The target is acylphosphatase from Gordonia sp.

Target sequence: MSATQQRLTAWVHGHVQGVGFRWWTRSRALELGLVGYAANQADGRVLVVAEGPRADLDQLVDWLRNGNTPGQVTLVVDDFSVARRDLQGFHER

Starting nanobody (the binder), numbered sequentially along the chain: QVQLVESGGGLVQAGGSLRLSCAASGFALSLAVAAWYRQAPGKEREWVAAIDKDGSIIKYADSVKGRFTISRDNAKNTVYLQMNSLKPEDTAVYYCYVLYSSGYWGQGTQVTVSA

Predicted structure:
């Protein structure tokens, strides 16, 4: 894998609002040194946007799917693109 | 192997207090973000309080703010939940949860608040 920065856009489905999911996503992302945000969506999903090396983004996606998160994740739809480098820190939105 | 053991639950009258402990083993709690969750019969497990690795960020659910205090003692490898002014609606199994690369749950401790 390249050390080149990439952008993850992940849509997280399930019982993921009101259970602290965004805060835990932020916590995991900070463990991995990633920047971005996790945002509640009106339809009940959580949007996760993160930037960093692909290997670290893969670990974040693995955590979203398999990390024994609070709530219940039923599906993660992920997409990778070129980093925009317009993010600082990792925030709940 | 990572283990979390909750203790301190019991039966208490409304208005009373309890202190829950979550003792961690198999890793240094200083490396983990921790929280308390609770689950009443027939209900979804809900977040109660969370504390980051060094205690600088602490969050509470609105239903417990001002009555419950989460804390950590990394030297004792333990997370606490001080519960004051308890109400019957606080009756639940309380679970410790930590993030240490993956999430880990304890087995839970029962809190019962009688009217």
């Amino acid at each position: 894998m390249s050390a080149t920065q990439q952008r993850l856009t992940a849509w997280v489905h399930g019982h993921v609002q009101g259970v602290g999911f965004r805060w835990w996503t932020r916590s995991r992302a900070l463990e991995l040194g990633l920047v971005g945000y996790a945002a509640n969506q009106a339809d009940g999903r959580v949007l996760v946007v993160a930037e960093g090396p692909r290997a670290d983004l893969d670990q974040l996606v693995d955590w979203l799917r398999n990390g024994n998160t609070p709530g219940q994740v039923t599906l993660v739809v992920d997409d990778f693109s070129v980093a925009r480098r317009d993010l600082q820190g990792f925030h709940e939105r | 192997q990572v283990q979390l053991v909750e203790s301190g639950g019991g039966l208490v009258q409304a208005g009373g207090s309890l202190r829950l402990s979550c003792a961690a083993s198999g890793f240094a709690l200083s490396l983990a973000v921790a929280a308390w969750y609770r689950q009443a019969p027939g209900k979804e497990r809900e977040w109660v309080a969370a504390i980051d690795k060094d205690g600088s960020i602490i969050k509470y659910a609105d239903s417990v703010k001002g009555r419950f205090t989460i804390s950590r003692d990394n030297a004792k490898n333990t997370v606490y939940l001080q519960m004051n002014s308890l109400k019957p609606e606080d009756t639940a199994v309380y679970y410790c949860y930590v993030l240490y690369s993956s999430g880990y749950w304890g087995q839970g401790t029962q809190v019962t608040v009688s009217a």

All structures here are computer models, and all binding outcomes are predictions drawn from them rather than measurements.

## Round 1: Y104S

Q: What follows when Y104S removes an aromatic ring from the binder's CDR3?

A: Predicted affinity decreases, so the starting design remains the incumbent, the best design so far. Tyr104 only grazes the target's Asn68, and serine does the same. Elsewhere, binder Leu99 loses contact with target Glu31. The tyrosine may help shape the loop, since its own contact explains little.

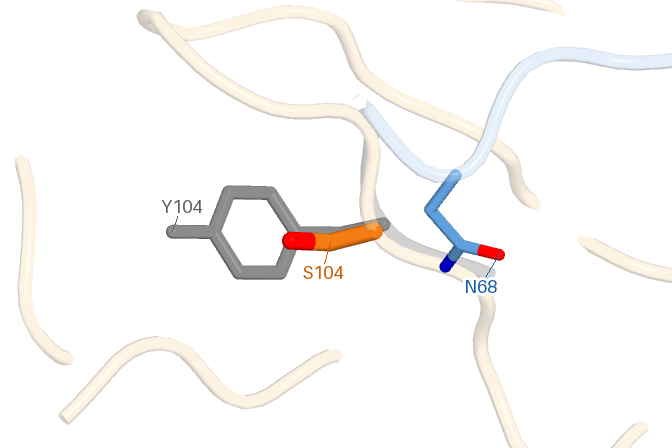
Y104S beside target Asn68, with the old side chain gray, the new one orange and target residues blue. Only one of the repeated predictions is pictured each time, with dashes for its possible hydrogen bonds; the discussion ignores those that don't recur across predictions.

## Round 2: V33I

Q: How does V33I, a slightly larger hydrophobic side chain in CDR1, fare?

A: It is predicted to impair binding, and valine stays. Val33 rests against the target's helical Trp23 and Trp24. Isoleucine keeps both and also reaches target Ser27. The added contact brings no benefit, perhaps because it puts nonpolar bulk beside a hydroxyl group.

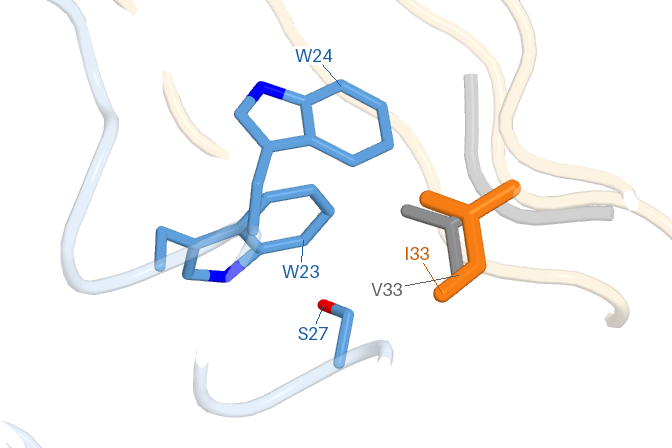
V33I with target Trp23, Trp24 and Ser27.

## Round 3: Y97N

Q: What does Y97N do at the base of CDR3?

A: Predicted affinity decreases sharply, and the incumbent stands. Tyr97 lies against target Trp24 and Pro70 and hydrogen-bonds to the backbone of target Asn68. With asparagine, no reliable complex emerges. Its amide can form hydrogen bonds but probably lacks the reach and broad surface of the ring.

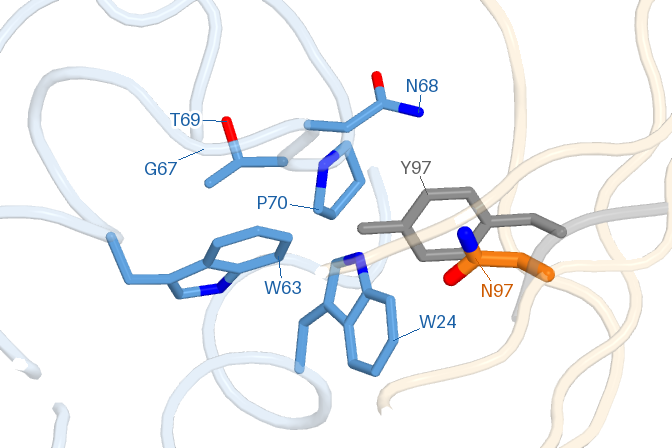
Y97N among target Trp24, Trp63, Gly67, Asn68, Thr69 and Pro70.

## Round 4: Y97D

Q: And Y97D, which puts an acid at the same position?

A: The predicted effect is strongly negative, so tyrosine stays. The binder's placement on the target becomes uncertain. Aspartate gives up the ring and would bring a charge near target Trp24 and Pro70, a largely nonpolar spot where shedding water is likely to be costly.

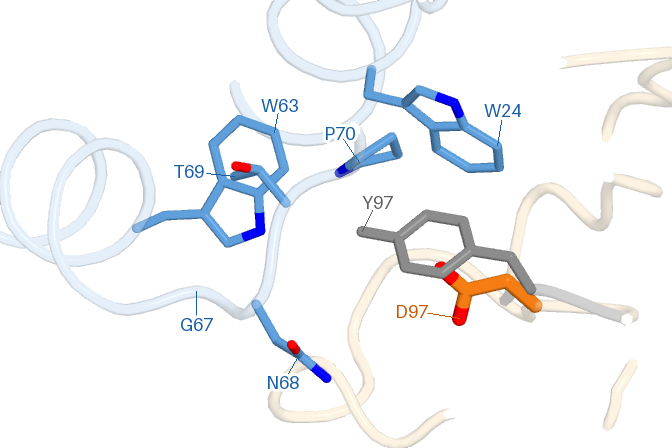
Y97D, overlaid on the earlier design's pose, with target Trp24, Pro70 and nearby residues.

## Round 5: L99Y

Q: What comes of L99Y, exchanging a CDR3 leucine for an aromatic residue?

A: By the model, this variant is much less likely to bind, and it is dropped. Leu99 nestles among target Trp24, Ser27, Arg28, Glu31 and Trp63. The tyrosine variant has no dependable docked structure. A plausible reading is that this enclosed site suits compact leucine better than a long, rigid ring.

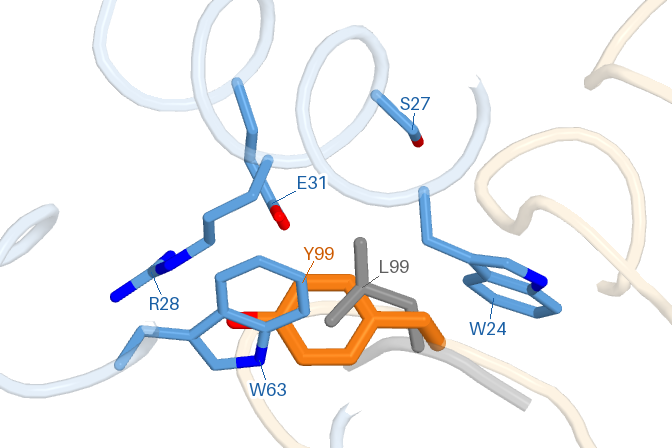
L99Y among target Trp24, Ser27, Arg28, Glu31 and Trp63.

## Round 6: S101Y

Q: How does a tyrosine do further along CDR3, in S101Y?

A: Predicted affinity is essentially unchanged, and serine is retained. Ser101 hydrogen-bonds to target Arg28 and Glu31 through its backbone. Tyrosine preserves those bonds and adds contact with Arg28. The position appears to have room for a ring, though bulk alone earns nothing.

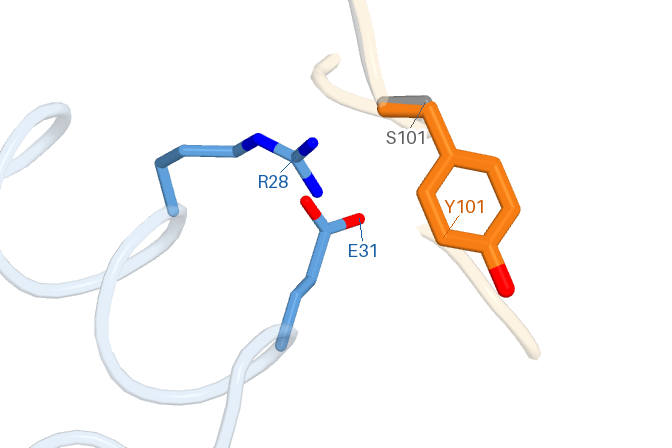
S101Y with target Arg28 and Glu31.

## Round 7: S102N

Q: What happens when S102N swaps a hydroxyl for an amide in CDR3?

A: The predicted effect is neutral, leaving the incumbent in place. Ser102 hydrogen-bonds to the backbone of target Gly67, whereas asparagine bonds to that of target Asn68. Binder Gly103 also loses its main-chain bond to Gly67. This stretch seems to tolerate some rearrangement of its hydrogen bonds.

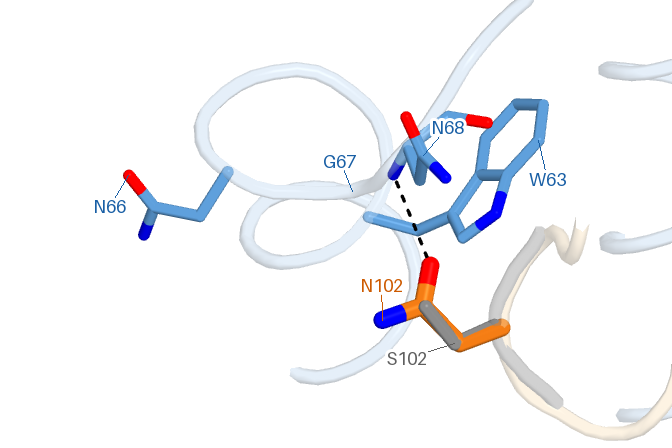
S102N with target Trp63, Asn66, Gly67 and Asn68.

## Round 8: D52Y

Q: What is the result of D52Y in CDR2?

A: It is predicted to impair binding severely and is discarded. Asp52 has no consistent contact with the target in the incumbent, yet with tyrosine the model cannot settle on a complex. Lost contacts do not explain this. The ring might crowd the target's helix or disturb CDR2 itself.

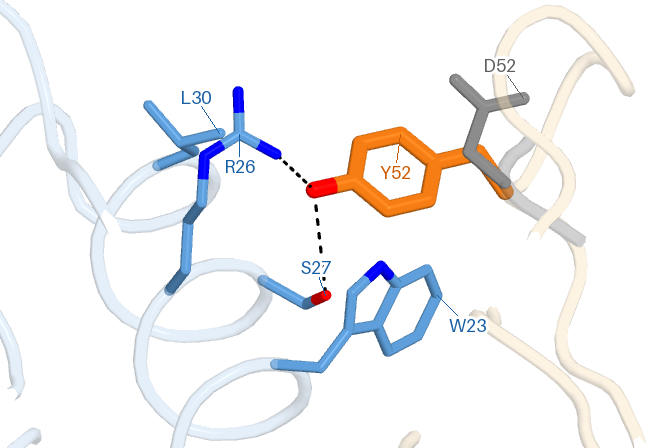
D52Y with target Trp23, Arg26, Ser27 and Leu30.

## Round 9: Y97R

Q: How does Y97R, a long basic side chain in CDR3, compare with the incumbent?

A: Predicted affinity decreases greatly, and Tyr97 remains. The arginine variant gives no trustworthy binding arrangement. Arginine has length and hydrogen-bond donors, but a flexible, charged chain is probably a poor substitute for the ring between target Trp24 and Pro70.

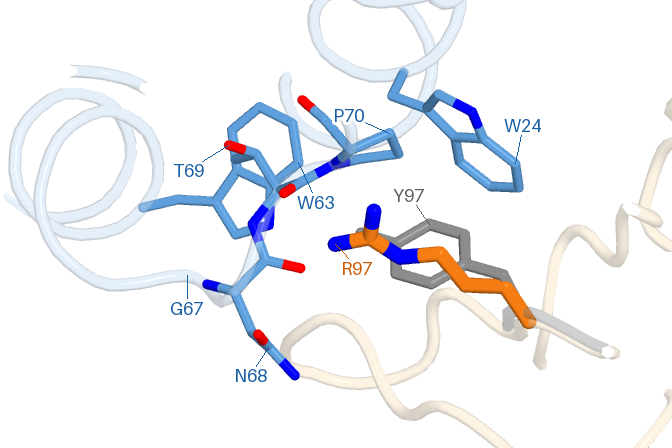
Y97R, overlaid on the earlier design's pose, with target Trp24, Pro70 and nearby residues.

## Round 10: G103R

Q: What if G103R gives a CDR3 glycine a side chain?

A: The model makes binding far less likely, so glycine is kept. Gly103 uses its backbone to hydrogen-bond with target Asn68 and the main chain of target Gly67. With arginine, the complex cannot be placed with confidence. Such a close approach may leave no room for a large side chain, or may need glycine's flexibility.

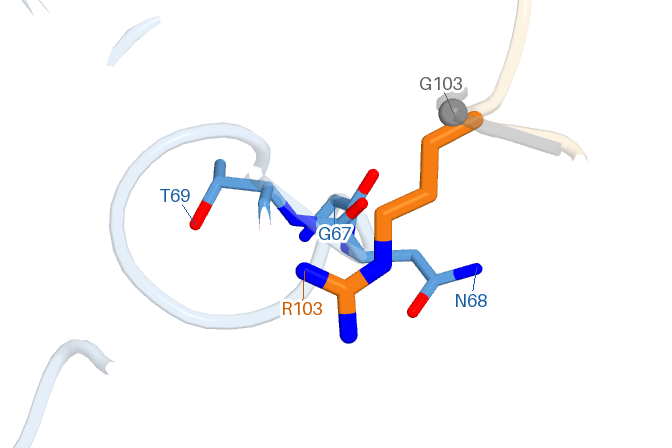
G103R, overlaid on the earlier design's pose, with target Gly67, Asn68 and Thr69.

## Round 11: V33D

Q: What does V33D, an acid in place of the CDR1 valine, bring?

A: Predicted affinity increases, and this variant becomes the incumbent. Like valine, aspartate touches target Trp23 and Trp24, but it also meets target Ser27 and hydrogen-bonds to it. Isoleucine reached that serine without being able to bond, which suggests that the polar pairing is what helps.

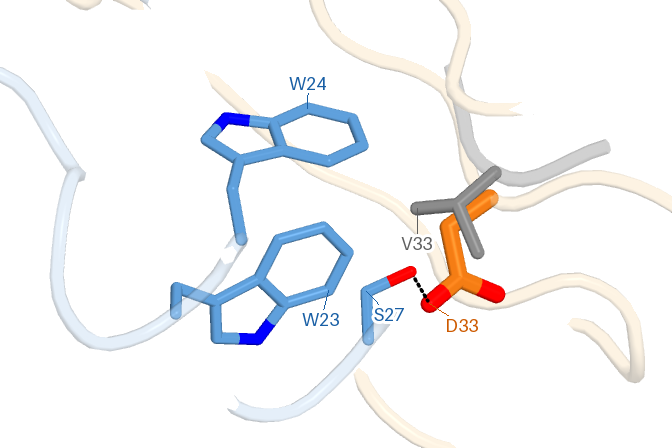
V33D with target Trp23, Trp24 and Ser27.

## Round 12: S101H

Q: With Asp33 in place, how does S101H fare in CDR3?

A: The replacement is predicted to improve binding and is carried forward. Histidine keeps the backbone bonds to target Arg28 and Glu31 and adds a side-chain hydrogen bond to Glu31, while binder Leu99 loses contact with that glutamate. An imidazole can donate to a carboxylate, which may explain a gain that tyrosine, making no such bond, did not deliver.

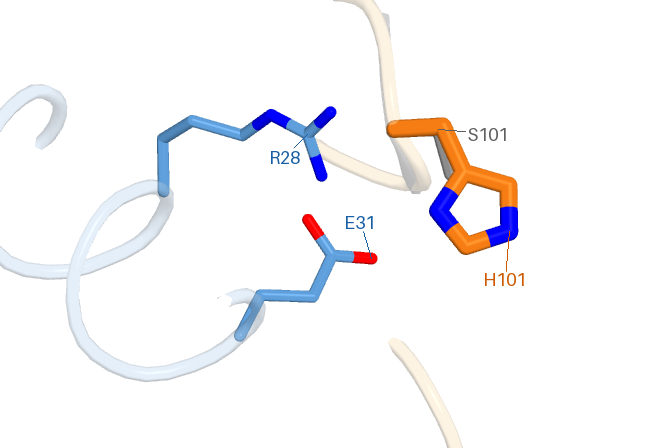
S101H with target Arg28 and Glu31.

## Round 13: D33L

Q: What follows when D33L makes the CDR1 position hydrophobic again?

A: The predicted effect is strongly negative, and Asp33 stays. In this incumbent, aspartate touches target Trp24 and Ser27 and bonds to the serine. Leucine touches both, plus target Trp23, but cannot form that bond. Binder Leu99 gains contact with Ser27, while binder His101 loses its side-chain bond to target Glu31. As with isoleucine, extra nonpolar bulk seems ill suited here.

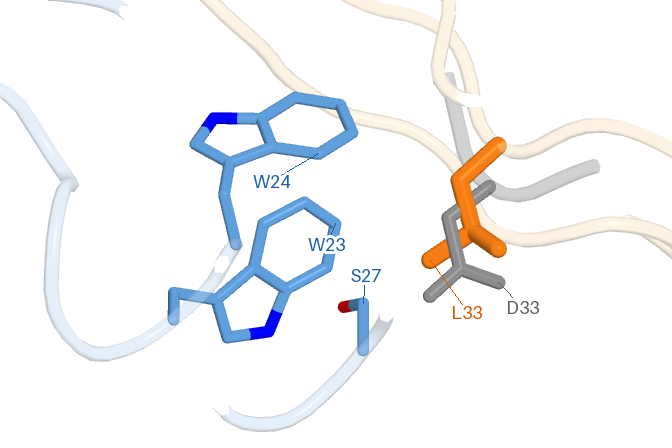
D33L with target Trp23, Trp24 and Ser27.

## Round 14: Y97M

Q: How does flexible, nonpolar methionine perform in CDR3, in Y97M?

A: Predicted affinity decreases, so the incumbent holds. Methionine keeps tyrosine's contact with target Trp24 but neither the Pro70 contact nor the bond to the Asn68 backbone. Binder Asp33 gains a salt bridge to target Arg26 and leaves Trp24, while binder His101 and Ser102 lose their bonds to target Arg28 and Gly67, respectively. These scattered changes suggest that Tyr97 helps position the whole binder.

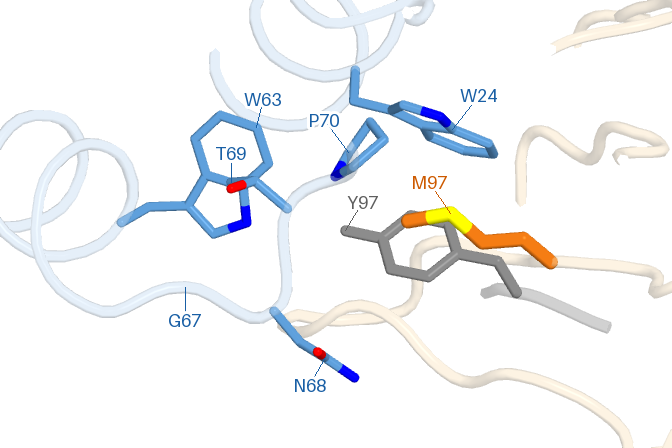
Y97M among target Trp24, Trp63, Gly67, Asn68, Thr69 and Pro70.

## Round 15: L99Y

Q: What does L99Y do now that the binder carries V33D/S101H?

A: Again it is predicted to impair binding greatly, and leucine stays. This time there is a complex to inspect, and tyrosine touches target Trp24, Arg28 and Trp63, just as leucine does. However, binder His101 loses its backbone bonds to target Arg28 and Glu31, and binder Asp33 loses contact with target Ser27.

New contacts, from binder Trp47 to target Val19 and Gly20 and a salt bridge from binder Lys53 to Glu31, do not compensate. The larger ring probably pushes the binder out of its preferred seat.

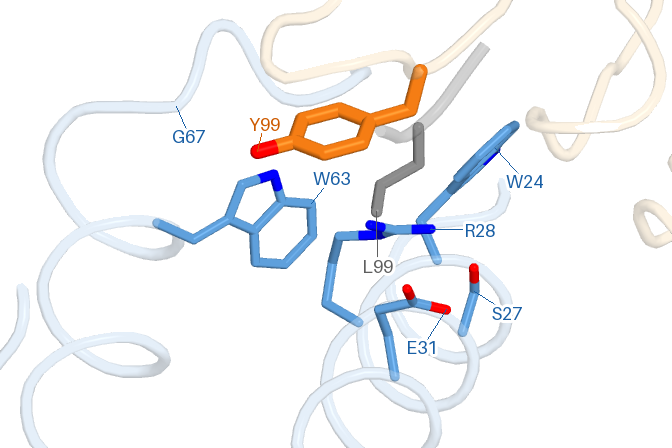
L99Y among target Trp24, Ser27, Arg28, Glu31, Trp63 and Gly67.

## Round 16: D52S

Q: What about a small, uncharged residue in CDR2, with D52S?

A: Predicted affinity stays about level, and aspartate is kept. Asp52 now leans on target Trp23, which serine only brushes. Neither that contact nor the charge seems important, so the earlier result with tyrosine more likely reflects its size.

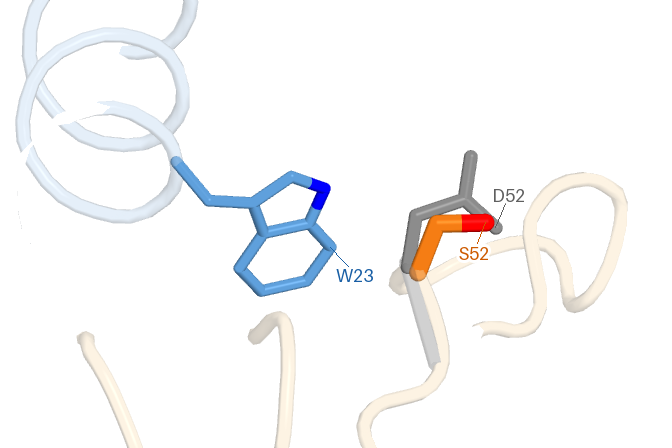
D52S beside target Trp23.

## Round 17: Y97L

Q: How does Y97L, a branched hydrophobic residue in CDR3, turn out?

A: The variant is far less likely to bind, by the model, and is set aside. No credible complex is found. Leucine has neither tyrosine's flat face for target Trp24 and Pro70 nor its hydroxyl for the Asn68 backbone, so hydrophobicity alone appears insufficient. Methionine's longer, more pliable chain may be why it suffered less.

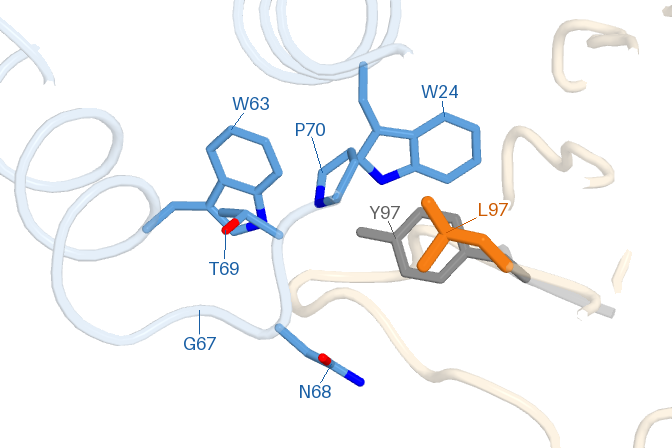
Y97L among target Trp24, Trp63, Gly67, Asn68, Thr69 and Pro70.

## Round 18: S102A

Q: What happens when S102A removes a hydroxyl from CDR3?

A: The model predicts no appreciable change in binding, and the incumbent is retained. Alanine gives up serine's hydrogen bond to the target's Gly67 backbone and only skims Gly67 and Trp63. Together with the asparagine result, this suggests that the bond contributes little.

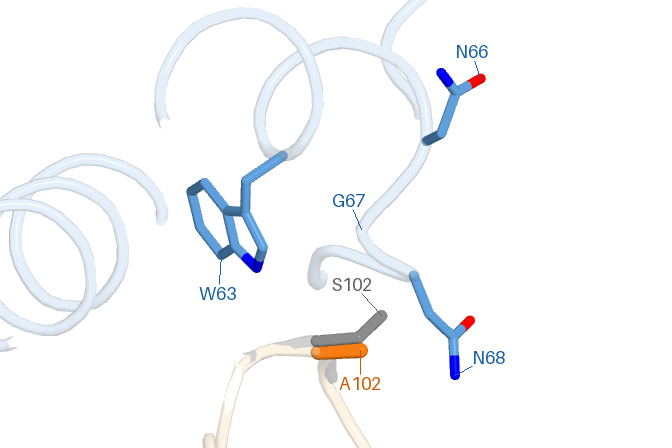
S102A with target Trp63, Asn66, Gly67 and Asn68.

## Round 19: A50G

Q: What comes of A50G, which removes a methyl group from CDR2?

A: The predicted effect is positive, and this variant becomes the incumbent. Ala50 sits against target Trp23, which glycine hardly reaches. Meanwhile, the binder's framework Trp47 gains contact with target Gly20, Trp23 and Trp24. Removing the methyl probably lets that much larger side chain settle onto the target.

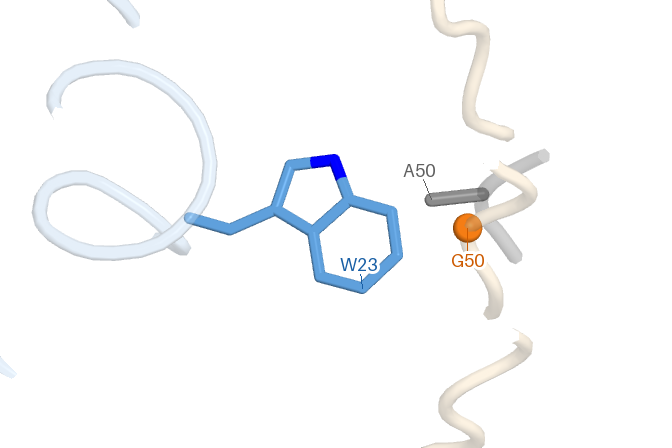
A50G beside target Trp23.

## The resulting design

The best design overall carries V33D/A50G/S101H. Its predicted affinity is far higher than that of the starting nanobody, and its interface is modeled with confidence.

Final sequence: QVQLVESGGGLVQAGGSLRLSCAASGFALSLADAAWYRQAPGKEREWVAGIDKDGSIIKYADSVKGRFTISRDNAKNTVYLQMNSLKPEDTAVYYCYVLYHSGYWGQGTQVTVSA

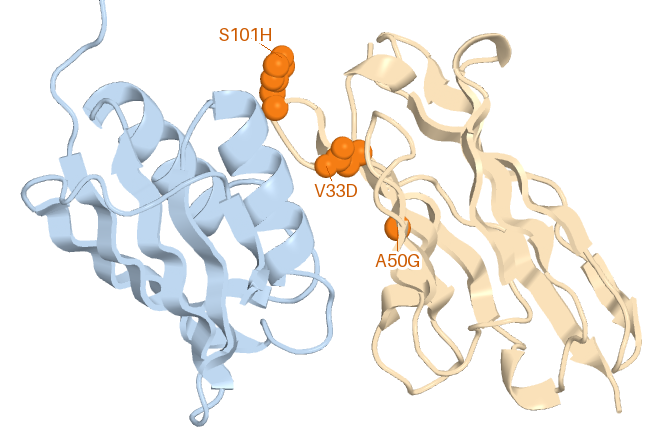
The whole final complex, with the target pale blue, the binder pale orange and the side chains that differ from the start as orange spheres.

## What this target wants from a binder

The predictions favor a binder that covers the target's Trp23 and Trp24 and holds its Gly67 to Pro70 loop. In CDR3, they favor tyrosine at 97, which combines a flat ring with a hydrogen bond, leucine at 99 against target Trp24, Arg28 and Trp63, and glycine at 103 for a close backbone approach.

Around that core, they favor a short hydrogen-bonding residue, aspartate, at binder position 33 facing target Ser27, and glycine at 50, apparently to make room for binder Trp47. Histidine is preferred at 101 beside target Glu31, although only its backbone bonds appear in the final model, leaving the reason uncertain. Binder position 102 accepts serine, asparagine or alanine, and 52 accepts aspartate or serine.

Other binder residues contribute in the model but are untested. Tyr37 bonds to target Val19 and Trp24, Trp105 rests on target Pro70, Glu44 bonds to target His15, and Lys59 forms a salt bridge with target Glu92 despite lying near the like-charged target Arg22.

The predictions argue against larger hydrophobic residues at binder position 33, tyrosine at 52 or 99, arginine at 103, serine at 104, and every substitute tried for Tyr97. They favor side chains matched to their site in size and polarity over those that simply touch more of the target.